# Side-chain recognition between a nanobody and a bacterial lipoprotein-sorting protein

The site on this bacterial outer membrane lipoprotein-sorting protein posed a mixed chemical problem. Its strands carried leucines beside lysines and arginines, while its loops offered acidic groups and exposed backbone. A binder had to cover the hydrocarbon without leaving the neighboring polar groups short of partners.

Target sequence: MYPFKMKLNPLLLTVIATSMILFDWSPKTALALTGREIMDRVNERETGDRSTSEMEMILIDKKGRKRVRNIQSFGMEKGDDSLSLMFFLSPADVKNTGFLTFDYDASGKDDDQWLYLPALRKTKRIASGDKSGSFMGSDFNYSDMTSPDLDEYEYTLMKETEVRGKPVWQIKAVPKSKAEIEESGYTQSVLFVRQDNYVVVRGVRWVHKKKRLKYMDVKKLEQIEGVWVATEMQMTTKSGKKNPPPHGDPHEKYPIQPGFRE

Starting nanobody sequence: QLQLVESGGGLVQAGGSMRLSCAASGSIRFNIMGWHRQAPGKQRELVAAIVDSVGFYDDSVKGRFTISRDNTKNTVYLQMNSLKVEDTAVYYCARGNGGSLDDPDYWGQGTQVTVSS

Computed backbone of the complex, before any changes:
């Protein structure tokens, strides 16, 4: 009844017990990333050397009326810096307006942004005091169009959660100076960073002096030629009371929907 | 139907200042706005434009004129300083068409500015 089977199993039980011993001490604190370390990886993420894309910018007013702008966008990496050029293709009222961005990686160096107005054939640099203003009538600021200087912020990992069933870090970002608050237009932000690819897929931003929240949401995220690209993104402003709720009203959305031409 | 109404024109001595206003009957938040002028016997010309909060100027008025807007009041302004006799014209507020203010889709009726020597 027990010829040979019962004595051969002690080795298998030892292997199982050894595996369970490996979990009795958790190095979570030794492996846990800080908020700043996560944001360093967000900033260092591969975004491609060169890109071209076709984008739709959809402006939605408080009455739900939509205005669609088509944009041709060009991107290029130059050392650690990023360059971007957008041309509005339609509708007729914005056609051929240009927007040029130099997103510098160096700490303490302000990014440069320029507008080109074809009617006067003039190019003008966006002053720091204008960067907290609306970009082309949208809910995006000019400052939203470039990466922040990480040394200008305190980053705190708040918790881990999920966005659309994917694990994310929830990170609080607080500007260190009044100058950064004035330039960005925000007193604090909460960022939701995907753990698998370091993409910021959601954000909540507290608007300086206006008792408003802005909600950024990446609706679609695709891997194109090995690079993760937001192919649909939405910014929604919740207007109203001195203590607005943390959730936005979806009918005030101003999505940007980039399209890639292969 | 957007309507644009200019005000603030009149007579001013050379070297003086004047502020024009353009009230829109609806939202101009999404629009490029401009000021054109037409001197007697001349073609209408664009002298200032505003994209968001950023002003653009023809060389003839750069440094003397400032365009601004208040989207909460649906109003565009033109502050004119160091006025010259050559600035004498009817000034029109306009909304851009096609990313260009060369052929605006809406015009005001205009306001006369006369600069005397």
């Amino acid at each position: 009844m027990y010829p040979f089977k019962m004595k051969l199993n002690p080795l298998l039980l030892t292997v199982i017990a050894t595996s369970m011993i490996l979990f009795d001490w958790s190095p979570k604190t030794a492996l846990a990333l800080t908020g700043r370390e996560i944001m360093d990886r967000v900033n260092e993420r591969e975004t491609g050397d060169r890109s071209t894309s076709e984008m739709e910018m959809i402006l939605i007013d408080k009455k739900g009326r939509k205005r669609v702008r088509n944009i041709q966008s060009f991107g290029m990496e130059k050392g650690d810096d990023s360059l971007s050029l957008m041309f509005f293709l339609s509708p007729a009222d914005v056609k051929n307006t240009g927007f040029l961005t130099f997103d510098y990686d160096a700490s303490g160096k302000d990014d440069d942004q320029w507008l080109y107005l074809p009617a006067l054939r003039k190019t003008k640099r966006i002053a720091s005091g204008d960067k907290s203003g609306s970009f082309m009538g949208s809910d995006f600021n000019y400052s939203d169009m470039t990466s922040p200087d990480l040394d200008e912020y305190e980053y705190t990992l708040m918790k881990e959660t999920e966005v659309r069933g994917k694990p994310v870090w929830q990170i609080k970002a607080v500007p260190k100076s009044k100058a950064e608050i004035e330039e960005s237009g925000y007193t604090q932000s909460v960022l939701f960073v995907r753990q698998d690819n370091y993409v910021v897929v959601r954000g909540v931003r507290w608007v300086h002096k206006k008792k408003r929240l802005k909600y950024m949401d990446v609706k679609k995220l695709e891997q194109i030629e090995g690079v993760w690209v937001a192919t649909e993104m939405q910014m929604t402003t919740k207007s109203g009371k001195k203590n607005p709720p943390p959730h936005g009203d979806p009918h005030e959305k101003y999505p940007i929907q980039p399209g890639f031409r292969e | 139907q957007l309507q644009l109404v200019e005000s603030g024109g009149g007579l001013v001595q050379a070297g003086g200042s004047m502020r024009l206003s353009c009230a829109a009957s609806g939202s101009i938040r999404f629009n490029i706005m401009g000021w054109h002028r037409q001197a007697p016997g001349k073609q209408r010309e664009l002298v200032a434009a505003i994209v968001d909060s950023v002003g653009f100027y023809d060389d003839s008025v750069k440094g003397r004129f400032t365009i601004s807007r208040d989207n909460t009041k649906n109003t565009v302004y033109l502050q004119m300083n160091s006025l010259k006799v050559e600035d004498t014209a009817v000034y029109y507020c306009a909304r851009g068409n096609g990313g260009s203010l060369d052929d605006p889709d809406y015009w005001g009726q205009g306001t006369q500015v006369t600069v005397s020597s």

All structures and outcomes were computed, and none was measured. Residues are numbered sequentially along each chain, not by an antibody scheme. Every change was made in the binder, each time to the best design so far.

## Phe30→Gly + Asp102→Met

In CDR1, Phe30 rested against target Leu59, Arg67 and Gly137, and its backbone hydrogen-bonded to target Arg69. Asp102 in CDR3 grazed target Ala119.

The variant outperformed the starting design in silico, and both changes were kept. Gly30 retained only the backbone bond, and Met102 made no lasting contact. The ring therefore seemed dispensable, but the contacts did not explain the gain, and neither change could be credited alone.

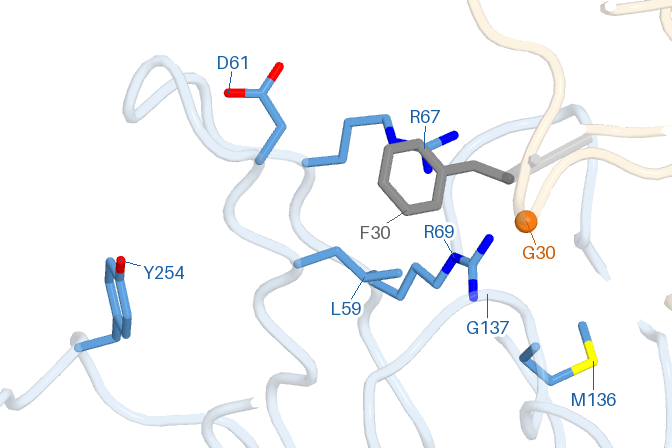
Phe30→Gly (old side chain gray, new orange) near target Leu59, Arg67, Arg69 and Gly137 (blue). In every panel, a dashed line is a polar contact in that particular model; the text counts only contacts that most of the models share.

## Gly30→Ser + Gly55→Tyr

Both glycines made backbone hydrogen bonds, Gly30 to target Arg69 and Gly55, in CDR2, to target Lys124. This pair underperformed the best design so far by a wide margin in silico, and no reliable binding mode emerged. A tyrosine may have been too bulky at position 55, although the serine could also have contributed.

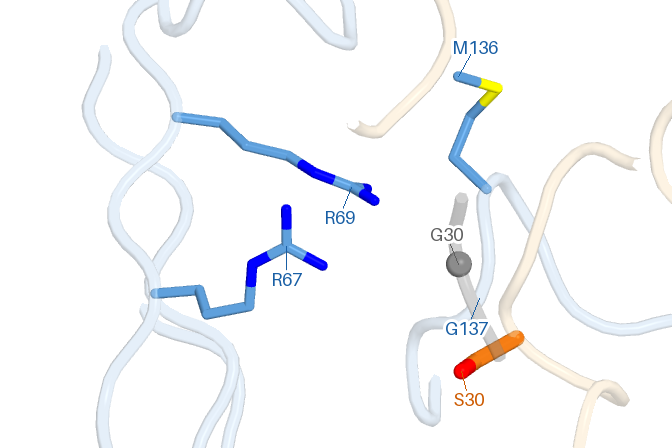
Gly30→Ser with target Arg67, Arg69, Met136 and Gly137.

## Asp52→Asn

Asp52 in CDR2 hydrogen-bonded to the backbone of target Met136 and Gly137, and to target Tyr142, against which it also lay. The amide version underperformed in silico, and its placement was uncertain. Asparagine is similar in size but exchanges a charged acceptor for a neutral donor, which probably suited these partners less well.

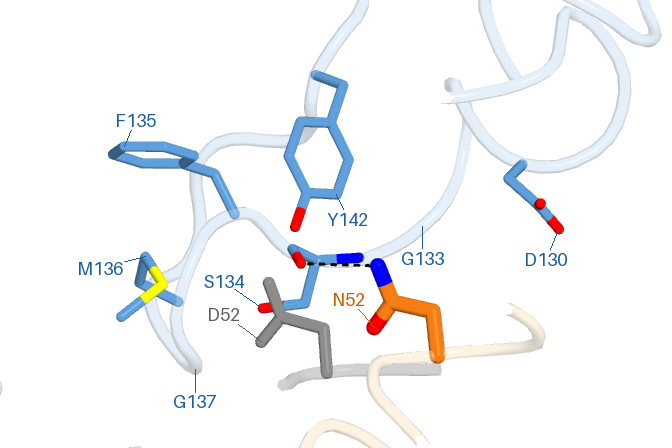
Asp52→Asn with target Met136, Gly137 and Tyr142.

## Asn97→Arg

Asn97 in CDR3 made only glancing contact with target Ala92 and Asp93. With arginine there, the variant outperformed the best design so far in silico and replaced it. The contacts stayed just as slight. Longer-range attraction to the acidic Asp93 was a plausible reason, though no salt bridge appeared.

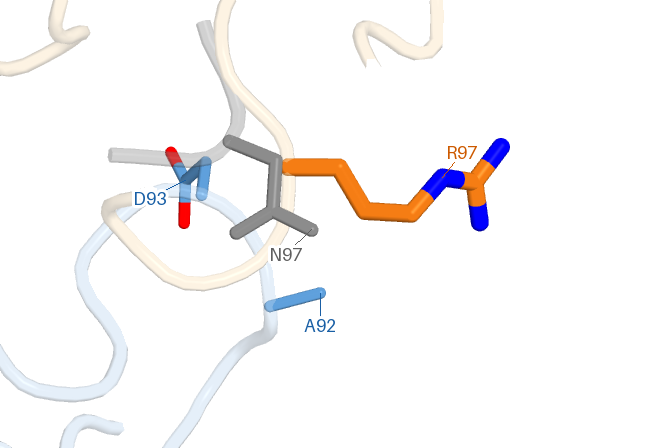
Asn97→Arg beside target Ala92 and Asp93.

## Ile32→Leu + Gly99→Pro

Ile32 in CDR1 leaned on target Leu117, while Gly99 in CDR3 shared a backbone hydrogen bond with target Ala92. In silico, the variant underperformed heavily and could not be placed with confidence. Proline restricts the backbone and lacks an amide hydrogen, so it may have disrupted the loop, but its effect was not separated from that of leucine.

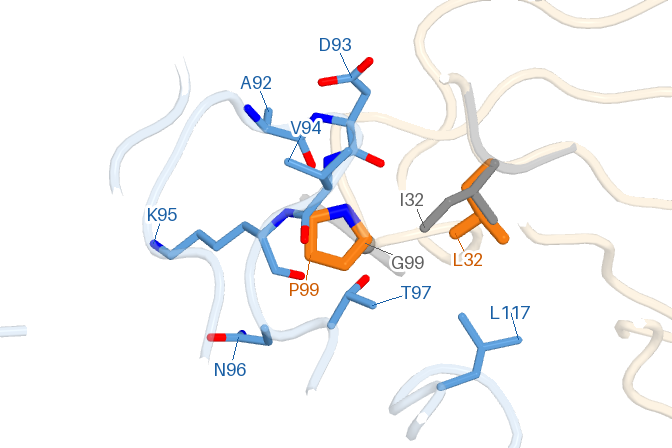
Ile32→Leu + Gly99→Pro, laid onto the earlier design's pose, with target Ala92, Asp93 and Leu117.

## Ala49→Met

Ala49 in CDR2 sat just within reach of target Leu117 and Leu120. Methionine underperformed it greatly in silico, leaving the geometry of the complex in doubt. Although a hydrophobic side chain suits leucine neighbors, there was probably too little room for a long one.

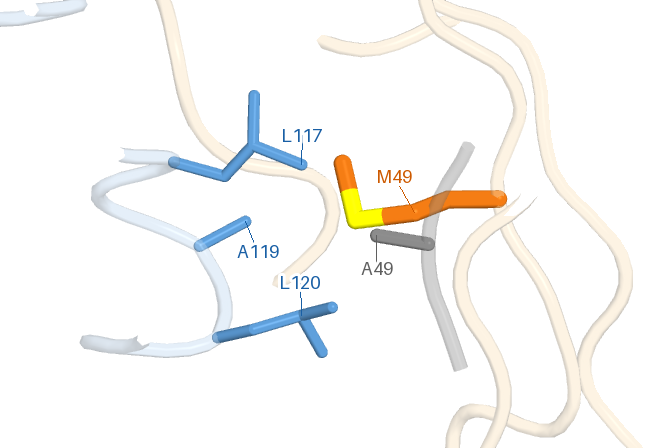
Ala49→Met near target Leu117, Ala119 and Leu120.

## Phe56→Trp

Phe56 in CDR2 lay across the target's strands, touching Leu115, Leu117, Lys122, Thr123 and Lys124. The tryptophan variant underperformed severely in silico and had no dependable pose. Leucines and the hydrocarbon stems of lysines make a good bed for a ring, but the larger indole presumably did not fit this one.

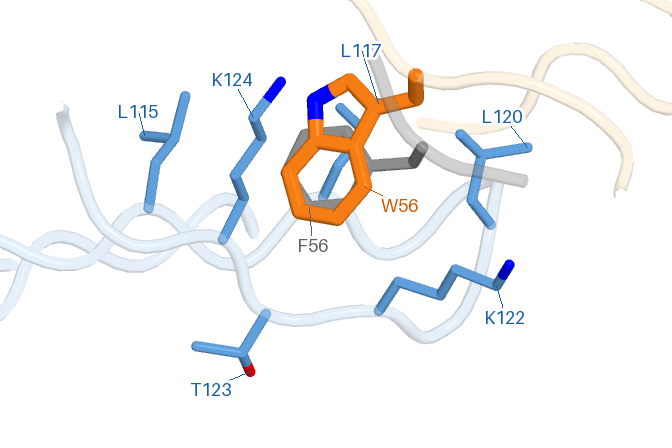
Phe56→Trp with target Leu115, Leu117, Lys122 and Lys124.

## Tyr57→Phe + Leu101→Asn

Both residues were peripheral: Tyr57 in CDR2 brushed target Leu120, Lys122 and Lys124, and Leu101 in CDR3 skimmed target Ala119.

The variant outperformed the best design so far in silico, so both changes were carried forward. Phe57 lightly touched target Leu120 and Lys122, Asn101 had no steady partner, and binder Gly99 lost its backbone bond to target Ala92. These contacts offered no clear reason for the gain or any way to divide the credit.

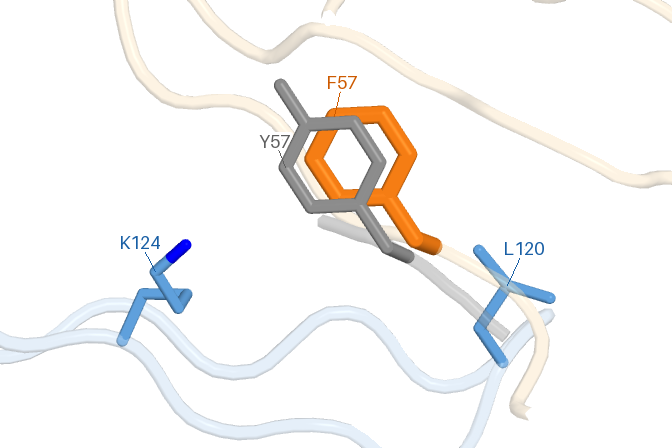
Tyr57→Phe near target Leu120 and Lys124.

## Phe56→Leu

The Phe56 ring still spanned target Leu115, Leu117 and Lys122 through Lys124. Leucine underperformed it by a large margin in silico. The new side chain reached target Leu117, Lys122 and Lys124 but missed Leu115 and Thr123, suggesting that hydrophobicity could not substitute for the ring's flat shape and reach.

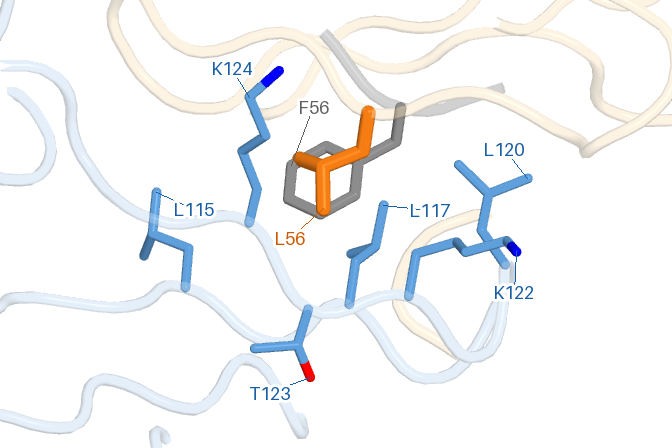
Phe56→Leu with target Leu115, Leu117, Lys122, Thr123 and Lys124.

## Ser100→Phe

Ser100 in CDR3 had faint contact with target Pro118 and Ala119. In silico this variant underperformed badly, and no trustworthy arrangement of the two proteins was found. A bulky ring may have crowded the interface or reshaped the loop.

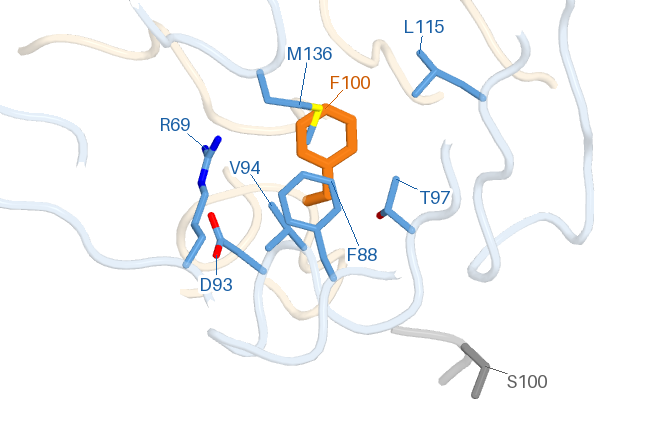
Ser100→Phe, laid onto the earlier design's pose, with target Phe88, Asp93, Val94 and Met136.

## Phe56→Asp

This change put a carboxylate where the ring had covered target Leu115, Leu117 and Lys122 through Lys124. The variant underperformed sharply in silico, with its position unresolved. Any attraction to the lysines apparently could not repay the lost packing and the cost of placing a charge beside leucines.

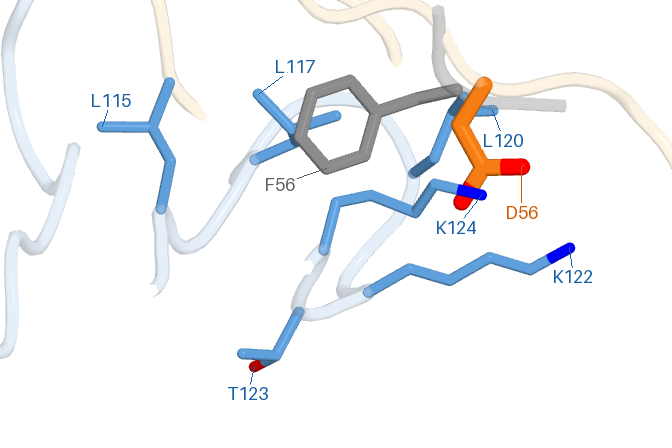
Phe56→Asp with target Leu115, Leu117, Lys122 and Lys124.

## Arg29→Ser + Phe56→Ser

Arg29 in CDR1 formed a salt bridge with target Asp139, hydrogen-bonded to the backbone of target Gly137 and Ser138, and used its own backbone to bond to target Arg67. Phe56 occupied the target's leucine and lysine patch.

The double serine variant greatly underperformed in silico and yielded no credible pose. Serine was probably too short for either role, though the cost of losing Arg29 alone remained unknown.

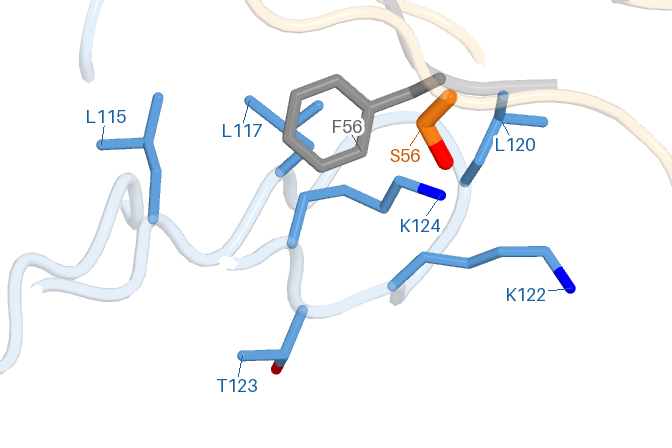
Phe56→Ser with target Leu115, Leu117, Lys122 and Lys124.

## Phe56→Ser + Gly98→Lys

Phe56 lay on the same patch, and Gly98 in CDR3 paired its backbone with that of target Ala92 and Asp93. The combination underperformed steeply in silico, and its binding mode was unclear. Given the other variants at position 56, losing the ring could have been enough, so little could be inferred about lysine.

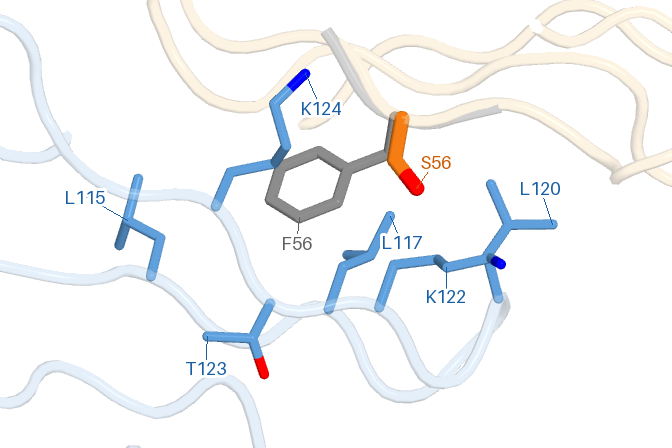
Phe56→Ser, laid onto the earlier design's pose, with target Leu115, Leu117 and Lys124.

## Gly30→Gln

Gly30 met the target only through its backbone bond to Arg69. The glutamine variant underperformed the best design so far in silico.

Gln30 kept that bond, touched target Leu59 and Gly137, and hydrogen-bonded to target Arg67. Binder Arg97 and Gly99 gained backbone bonds to target Asp93 and Ala92, respectively. However, binder Arg29 lost its backbone bond to Arg67 and its packing against Gly137. Glutamine may have competed with its neighbor for the same partners, offsetting the added contacts.

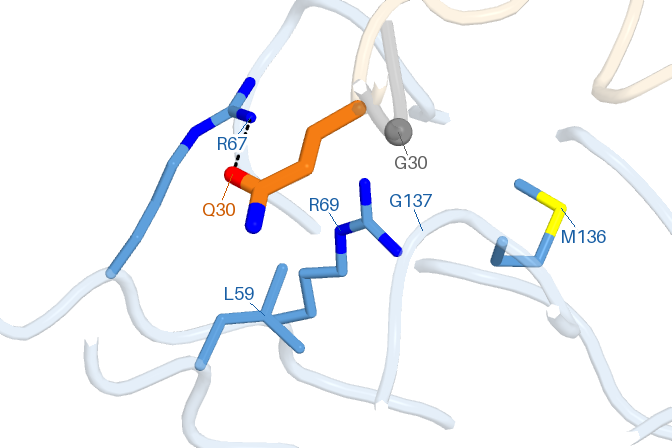
Gly30→Gln with target Leu59, Arg67, Arg69 and Gly137.

## Asn31→Ser

Asn31 in CDR1 hydrogen-bonded to target Asp93. Serine outperformed it in silico and was kept.

Ser31 preserved the bond and also nestled against Asp93. That target residue gained a backbone bond with binder Ile32 and contact with binder Arg95, while binder Asp52 settled against target Met136. The shorter side chain probably let the loops approach more closely.

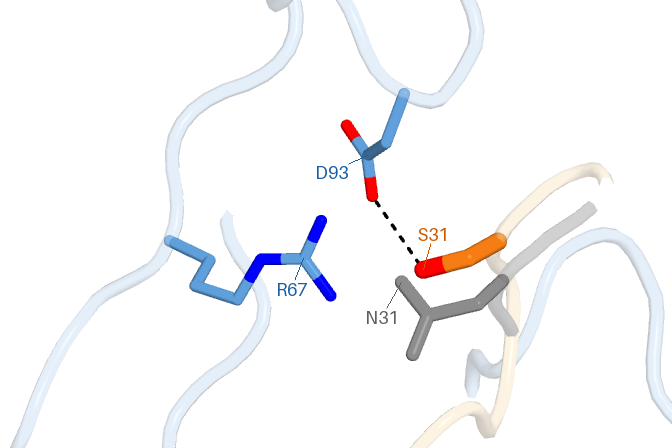
Asn31→Ser near target Arg67 and Asp93.

## The resulting design

The overall best design carried Phe30→Gly + Asn31→Ser + Tyr57→Phe + Asn97→Arg + Leu101→Asn + Asp102→Met. It far outperformed the starting design in silico, and its interface was predicted with confidence.

Final sequence: QLQLVESGGGLVQAGGSMRLSCAASGSIRGSIMGWHRQAPGKQRELVAAIVDSVGFFDDSVKGRFTISRDNTKNTVYLQMNSLKVEDTAVYYCARGRGGSNMDPDYWGQGTQVTVSS

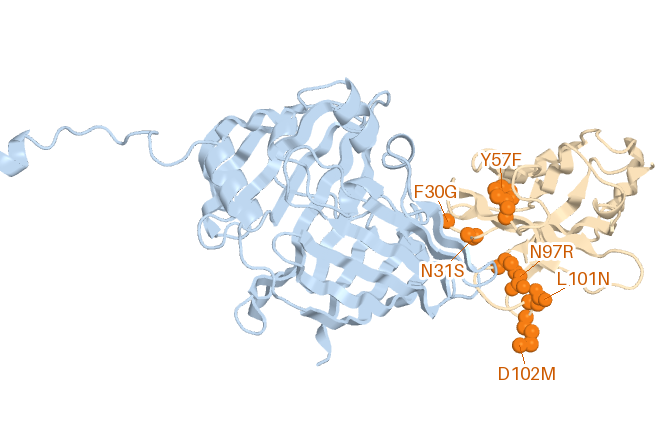
The whole final complex, with the target pale blue, the binder pale orange and side chains that differ from the start as orange spheres.

## What the target asked of a binder

The predictions favored a hydrophobic CDR2 surface on the target's strands, centered on binder Phe56 and supported by Val51, Val54 and framework Leu46. Phenylalanine was strongly preferred to a larger ring, an aliphatic chain or an acid. Binder carboxylates flanked this surface: Asp52, favored over its amide, engaged target Met136 and Tyr142, and Asp59 paired with target Lys122.

In CDR1, the predictions favored glycine at position 30 and a short hydrogen-bonding side chain at 31, facing target Asp93. On either side, binder Arg29 bonded to the backbone of target Gly137 and Ser138, and binder Ile32 lay against target Val94. CDR3 met the target's loops through Arg95, Gly98 and Asp105, with arginine favored over asparagine at 97.

Added bulk at binder positions 49 and 100 was disfavored. Tyrosine at 55 and proline at 99 also warranted caution, although each was tried only alongside another change. Extra contacts alone did not ensure better predicted binding.